User: The target is phosphoglycolate phosphatase from Sulfobacillus thermosulfidooxidans: MPRYSVVLCDLDGTLSDPKVGITRSVQYALRKMALPSVPKCDELTSFIGPPLHESFIRYGLTEAEAWRAVSYYREYFAVHGLYENDLYPHVKATLERLAHDGVALWLATSKPTGFSEQILDFFGLRPLFTGVVGSEFDGRRSRKVDVLQHIIEQTPGVSRELFLMVGDHEQDILAASTWHMDSVAVEYGYGSPTALYKACPTYLVKQFDEIYPIVKG

The starting design is a 69-residue minibinder: MIPYNELTESQKSNLVEVILFGVMVPPELRGTEEGWKAKVREMVNMYPGATDEDVEEVAAKVREKLEKR

Predicted complex (target, then binder):
Amino acid sequence: MPRYSVVLCDLDGTLSDPKVGITRSVQYALRKMALPSVPKCDELTSFIGPPLHESFIRYGLTEAEAWRAVSYYREYFAVHGLYENDLYPHVKATLERLAHDGVALWLATSKPTGFSEQILDFFGLRPLFTGVVGSEFDGRRSRKVDVLQHIIEQTPGVSRELFLMVGDHEQDILAASTWHMDSVAVEYGYGSPTALYKACPTYLVKQFDEIYPIVKG
Amino acid sequence: MIPYNELTESQKSNLVEVILFGVMVPPELRGTEEGWKAKVREMVNMYPGATDEDVEEVAAKVREKLEKR
């Protein structure tokens, strides 16, 4: 029997590299807000991972302006940004092996559930997942700890020790700790390496396929 | 770019949700019938091959959701 029977995966920075889609959608939003200077995509990677509204607040927008920016962001993202990303190496093959072995796979993301499902469909990954949980389009359930709570509610009777959270950002690791789950930090994503280490992940991996032996035990 | 007529029902549903959010967030003309209908047309016409009938179909779905709020 595998060491972990339920594997929770973040999407952005863990399964797929969303840099082009996310940063172009941010640029589109800033232009629609009529802001005078729009940073280059390489200067906007801090938007990859955290909830989008919070990221616009950190950028300097007010609460109301940040929601307006989220709305503009989604205009570009729904039409273009969704398709402007690539899977990291070995992701699909590893997920296929885990699903074939009977491991329940859940997507656990701060991205809206609807967009997340479309991205999984785009990569042909959707059938491998037992469930997909992200935020609602109205902003509810945007924090990772709330996403994990929702998944727990949908998996009654499964011991917390059988869960493994896989993510690239410290918020993935901290949310897992909050719910007493083990965690894997992937080192190839967009989270700060210092912040990842300080969050005390159970495991650290340099490539996604390294999770397979961890899951099997 | 995916033409409009090749969108799945799930993709069309997400488009409606994007439009609905954009209508409800800003307080000005976006919350008016003129405003949200203009947004529907703008968003649907981003897709190649979109027709006026497609715009009206999405507008009807947006109206339905606005009326249930």

Where do they meet?

Model: The site is a mostly helical surface of the target. The binder's first helix runs from target Tyr83 and Gln118, past Phe115 and the loop residue Phe137, to Trp67. Its third helix faces target Lys32, Glu75 and Val79. All the structures and outcomes here come from computational predictions assessed at the interface, and none is measured.

User: What do N14T and M43L do in the first round?

Model: Together they are predicted to be harmless, with no real gain. In the binder's first helix, Asn14 hydrogen-bonds to target Gln118 and the Gly114 backbone, and touches Phe137. Thr14 keeps the Gln118 bond but trades Gly114 and Phe137 for Phe115. In the third helix, Leu43 rests on target Glu75 as methionine does. The starting design remains the parent, the best design so far, on which each round builds.

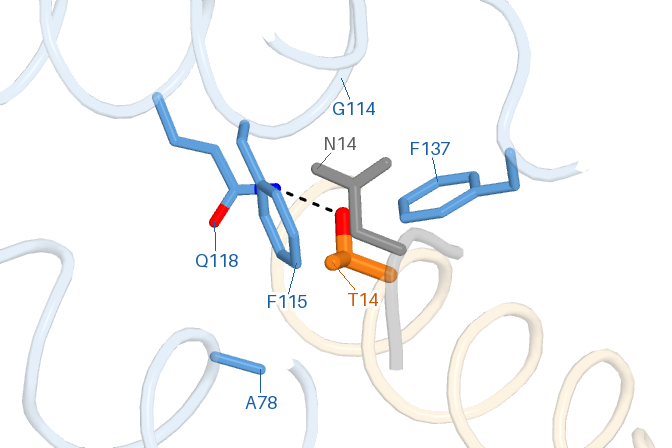
N14T is shown with the old side chain gray, the new one orange, and target residues including Gly114, Phe115 and Gln118 blue. Each close-up shows one of several predicted models, with close polar atoms joined by dashes; a bond that most other predictions lack is treated as absent in the text.

User: What about F21Y with E42Q?

Model: Predicted affinity decreases. Phe21, in the binder's first helix, lies against target Trp67, Val70, Ser71 and Asp138, whereas tyrosine reaches only Phe137 and Asp138. In the third helix, Gln42 gives up a salt bridge to target Lys32 but turns a like-charge encounter with Glu75 into a hydrogen bond. Either replacement could be responsible, and neither is kept.

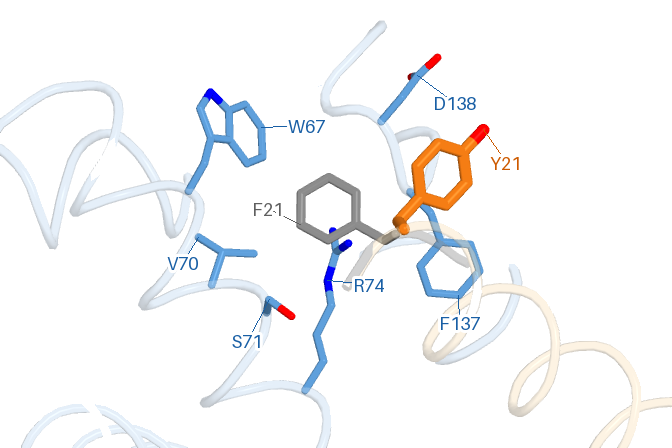
F21Y is shown with target Trp67, Val70, Ser71, Phe137 and Asp138.

User: And V16I?

Model: Predicted affinity is essentially unchanged. Neither valine nor isoleucine at this first-helix position makes lasting contact with the target, so the extra carbon presumably has nothing to engage. The parent keeps valine.

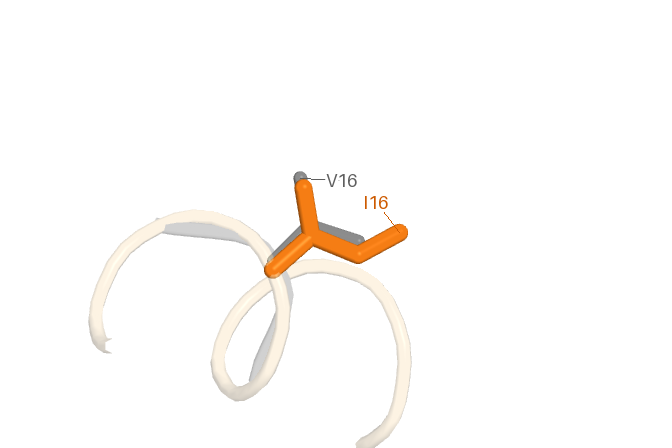
V16I is shown with no target residue near enough to draw.

User: How do V18Q and G22Y fare?

Model: The pair is predicted to be very harmful. In the parent's first helix, Val18 sits against target Arg74 and Phe115, and Gly22 just grazes Ser71. The variant cannot be placed reliably, so its contacts are unknown. A polar amide may suit the valine's site poorly, or a tyrosine ring may not fit where glycine does.

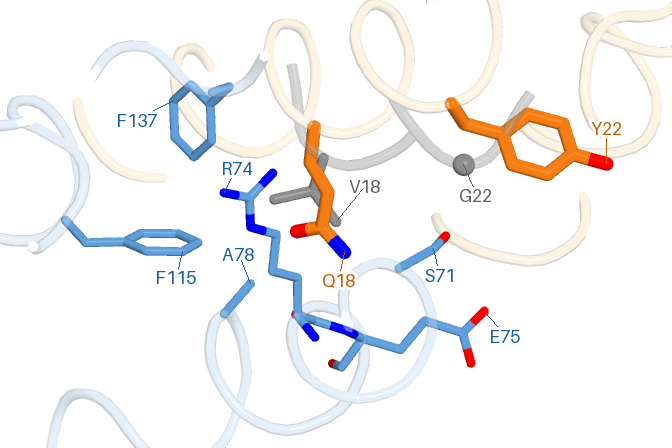
V18Q and G22Y are shown with target Ser71, Arg74 and Phe115.

User: What does F21Q do alone?

Model: It is predicted to be harmful. The binder's Gln21 touches target Phe137 and hydrogen-bonds to its backbone, but the ring's contacts with Trp67, Val70, Ser71 and Asp138 disappear. Binder Asn14 also loses touch with Phe137. The new bond apparently cannot repay the lost aromatic packing.

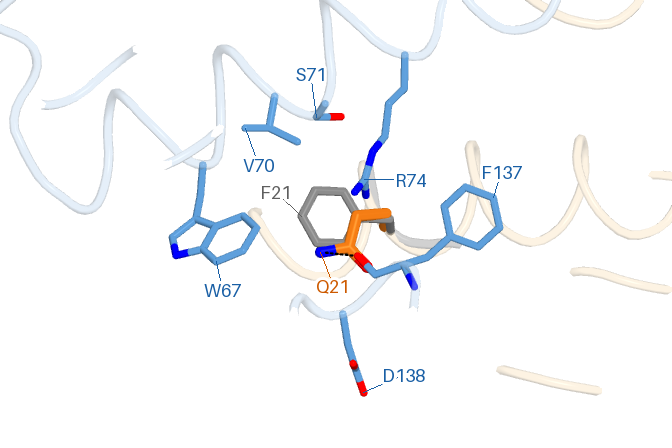
F21Q appears beside target Trp67, Val70, Ser71 and Phe137.

User: Suppose V18Q comes with E42V.

Model: Predicted affinity decreases. The binder's Gln18 keeps target Phe115 but exchanges Arg74 for Phe137, while Val42 loses the salt bridge and only brushes target Tyr28, Lys32 and Glu75. The whole binder shifts, gaining contacts such as a hydrogen bond from its Lys39 to target Ser71 and losing others, including that of its Phe21 with Val70. The two replacements' effects cannot be separated.

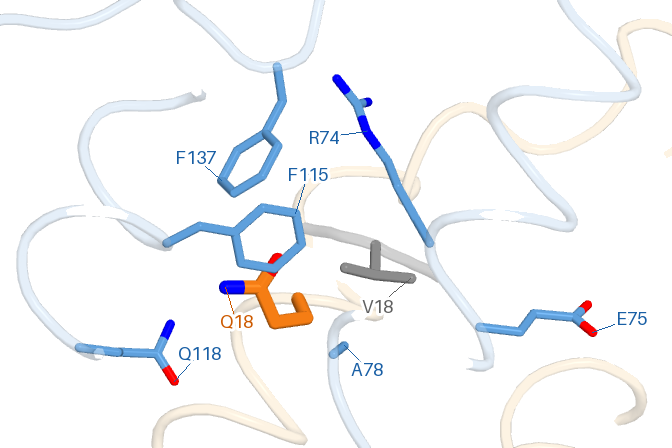
V18Q appears with target Arg74, Phe115 and Phe137.

User: What happens with Q11R?

Model: This replacement is predicted to be harmful. Gln11, in the binder's first helix, hydrogen-bonds to target Tyr83 and touches Gln118. Arginine keeps both interactions and adds packing against Tyr83, so the contacts do not explain the decline.

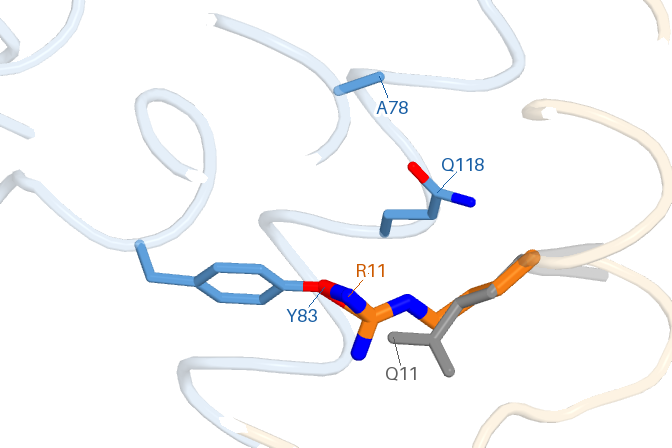
Q11R is shown with target Ala78, Tyr83 and Gln118.

User: And V18Y with R30I?

Model: Predicted affinity decreases sharply, and no dependable bound arrangement emerges. The parent's Arg30, in the second helix, has no stable target contact, so suspicion falls on binder position 18, where tyrosine may be too bulky for the space beside target Arg74 and Phe115. That is an inference, since replacing Arg30 could affect the binder's own fold.

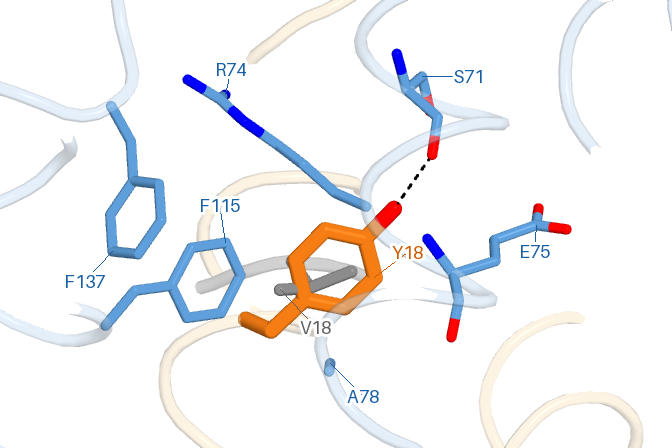
V18Y is drawn with target Arg74, Glu75 and Phe115.

User: What comes of R30Y with K39Y?

Model: Predicted affinity increases, and this variant becomes the parent. In the binder's third helix, Lys39 forms a salt bridge with target Glu75, and Tyr39 offers a hydrogen bond instead. Position 30 still has no stable contact. The first helix also adjusts: Gln11 moves its hydrogen bond from target Tyr83 to the Val79 backbone, and Asn14 gains one to the Ala78 backbone. Tyrosine may satisfy Glu75 while costing less than lysine to remove from water, but neither replacement can be credited alone.

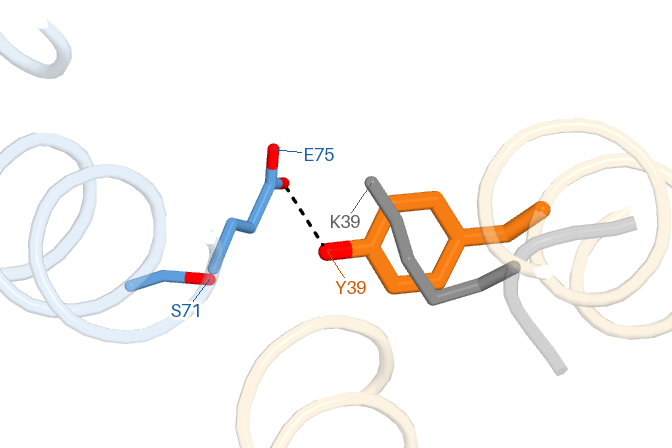
K39Y is shown with target Ser71 and Glu75.

User: How does F21H do on this parent?

Model: It is predicted to be very harmful. The binder's Phe21 now touches target Trp67, Val70, Ser71, Arg74 and Phe137, and histidine retains only Trp67 and Ser71. The new bonds from binder Gln11 and Asn14 to the target backbone also vanish. A smaller, more polar ring seems unable to span this patch.

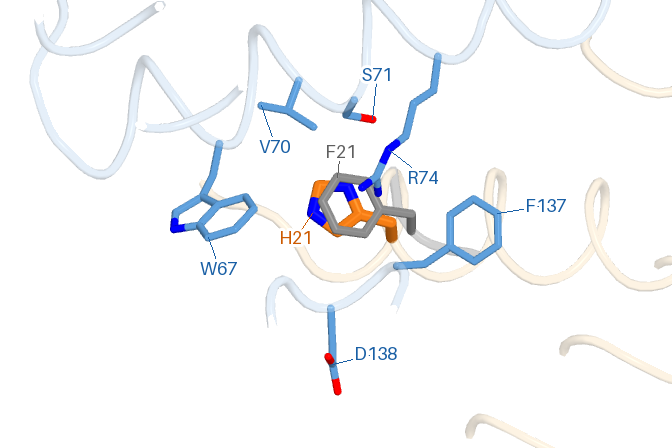
F21H is drawn with target Trp67, Val70, Ser71, Arg74 and Phe137.

User: What about Q11R together with F21N?

Model: There is a large decrease in predicted affinity. In the parent, Gln11 lies against target Val79 and Tyr83, and Phe21 covers the Trp67 patch, but the variant has no trustworthy placement. Q11R is already unfavorable on the starting design, and a small, polar asparagine plausibly adds to the damage by removing the ring.

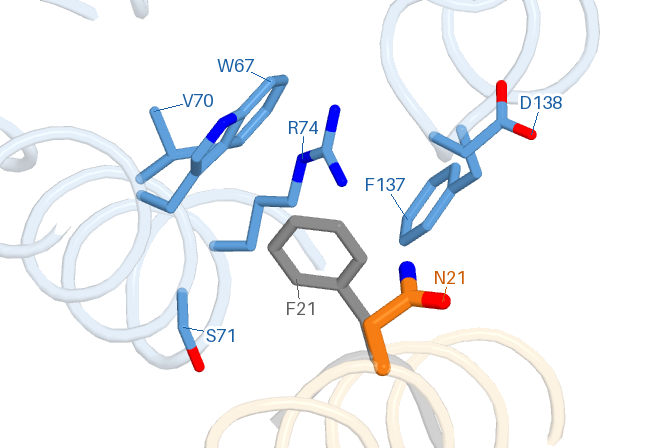
F21N is shown with the variant laid onto the earlier design's pose, beside target Trp67, Val70 and Phe137.

User: What does N14V do?

Model: It is predicted to be helpful, and it joins the parent. The binder's Asn14 touches target Ala78 and hydrogen-bonds to its backbone and to Gln118. Valine forgoes those bonds and nestles against Gly114, Phe115, Gln118 and Phe137. Binder Met1 and Ile2 also pick up target Val79 and Tyr83, respectively, and Gln11 regains its Tyr83 bond.

A site lined by phenylalanines probably favors a compact nonpolar side chain. Threonine has a similar shape but carries a hydroxyl, which may be why it brings no gain, although that round has a different parent and includes M43L.

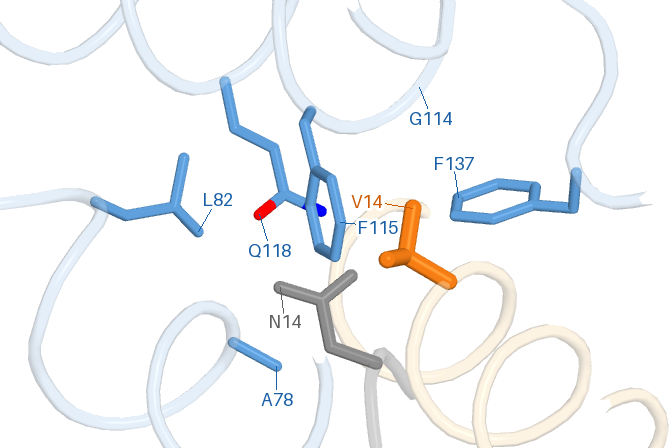
N14V is shown with target Ala78, Gly114, Phe115, Gln118 and Phe137.

User: And G22E?

Model: Predicted affinity decreases steeply. The backbone of the parent's Gly22 hydrogen-bonds to target Arg68, while the variant cannot be positioned with any certainty. Glutamate might seem a natural partner for arginine, but the helix may pass too close to leave room for a large side chain. That would also fit the round containing G22Y.

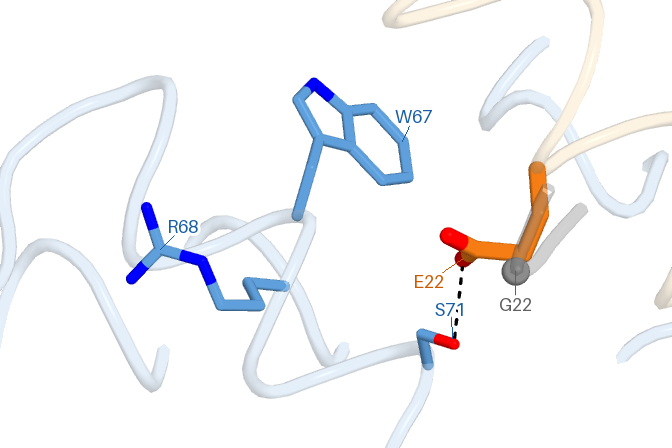
G22E appears with target Trp67, Arg68 and Ser71.

User: How about P26E with P27T?

Model: These are predicted to be harmless but no better, so the parent stands. In the binder's loop, Pro26 only skims target Ala64 and Arg68, whereas Glu26 forms a salt bridge with Arg68 and a hydrogen bond with Tyr72. However, Thr27, in the second helix, loses the proline's backbone bond to Arg68, and binder Gly22 and Val25 lose theirs too. Gains and losses appear to cancel.

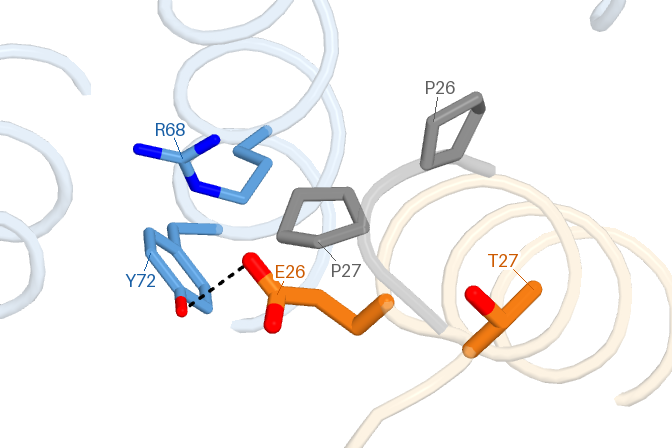
P26E and P27T are shown with the old binder laid onto the new pose, beside target Arg68 and Tyr72.

User: What follows from F21L with M43H?

Model: The combination is predicted to be very harmful. The parent's Phe21 contacts target Trp67, Val70 and Ser71, and its Met43 leans on Glu75, but the variant's contacts are too uncertain to describe. Leucine is hydrophobic yet lacks the ring's flat face, which may matter, though histidine at 43 could also contribute.

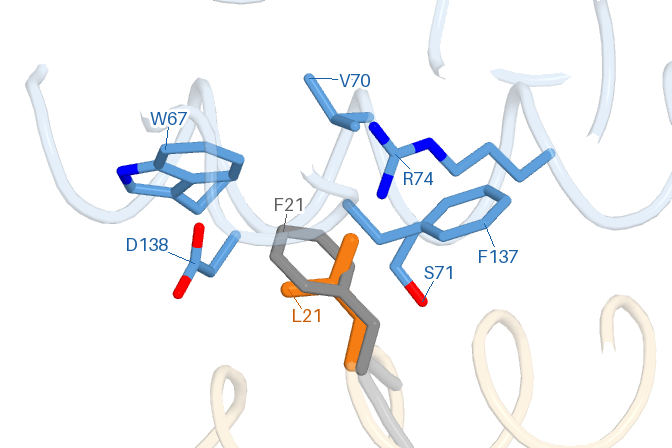
F21L is drawn with target Trp67, Val70 and Ser71.

User: And P26N with M46K?

Model: Predicted affinity increases, and both are carried forward. The binder's Asn26 goes beyond the proline's glancing contact, lying against target Arg68 and hydrogen-bonding to Tyr72. In the third helix, Lys46 preserves the methionine's contact with target Val79 and adds a hydrogen bond to Tyr28, as suits a long carbon chain with a polar tip.

The backbone bonds from binder Gly22, Val25 and Pro27 to Arg68 are lost. Since Glu26 also reaches Tyr72 in a round with no net gain, Lys46 may matter here, but no variant isolates it.

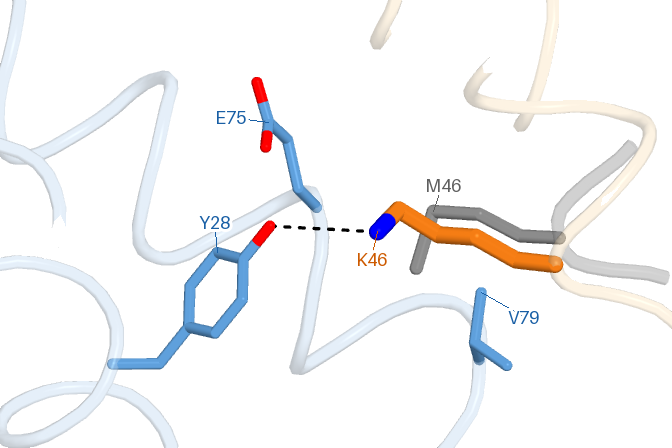
M46K is shown with target Tyr28, Glu75 and Val79.

User: What does F21W do?

Model: Tryptophan here is predicted to be harmful. The parent's Phe21 touches target Trp67, Val70, Ser71, Arg74, Phe137 and Asp138, and Trp21 keeps only Asp138. The larger ring probably cannot settle into the same space, so being aromatic is not enough.

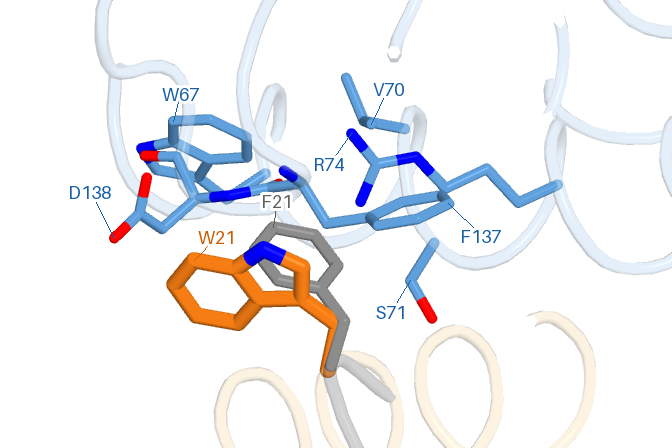
F21W appears with target Trp67, Val70, Ser71, Arg74, Phe137 and Asp138.

User: Which design is best overall?

Model: It carries N14V, P26N, R30Y, K39Y and M46K, with a confidently modelled interface and a predicted affinity far above that of the starting design. Its sequence is: MIPYNELTESQKSVLVEVILFGVMVNPELYGTEEGWKAYVREMVNKYPGATDEDVEEVAAKVREKLEKR

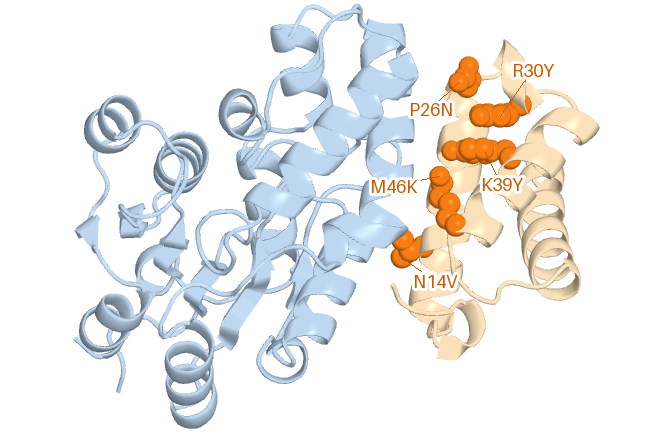
The whole final complex is shown with the target pale blue, the binder pale orange, and side chains that differ from the start as orange spheres.

User: So what does this target want from a binder?

Model: The predictions favor a closely fitting nonpolar face on the binder's first helix. Position 21 prefers phenylalanine, bridging target Trp67, Val70 and the Phe137 loop. Position 14 prefers valine to asparagine beside target Phe115 and Phe137, the only gain traced to a single replacement. Binder Gly22 is best kept, as is Val18, although its replacements are only seen in pairs.

Around that face, the favored design uses side chains that both pack and hydrogen-bond: binder Gln11 bonds to target Tyr83, Asn26 to Tyr72, Tyr39 to Glu75, and Lys46 to Tyr28. The individual value of the last three is uncertain, as is that of the salt bridge from binder Glu42 to target Lys32.

On the binder, the predictions argue against polar or larger residues at 21, glutamate and probably other bulk at 22, arginine at 11, and probably polar or bulky residues at 18. They also suggest weighing any new hydrogen bond or salt bridge against the packing and backbone bonds it displaces.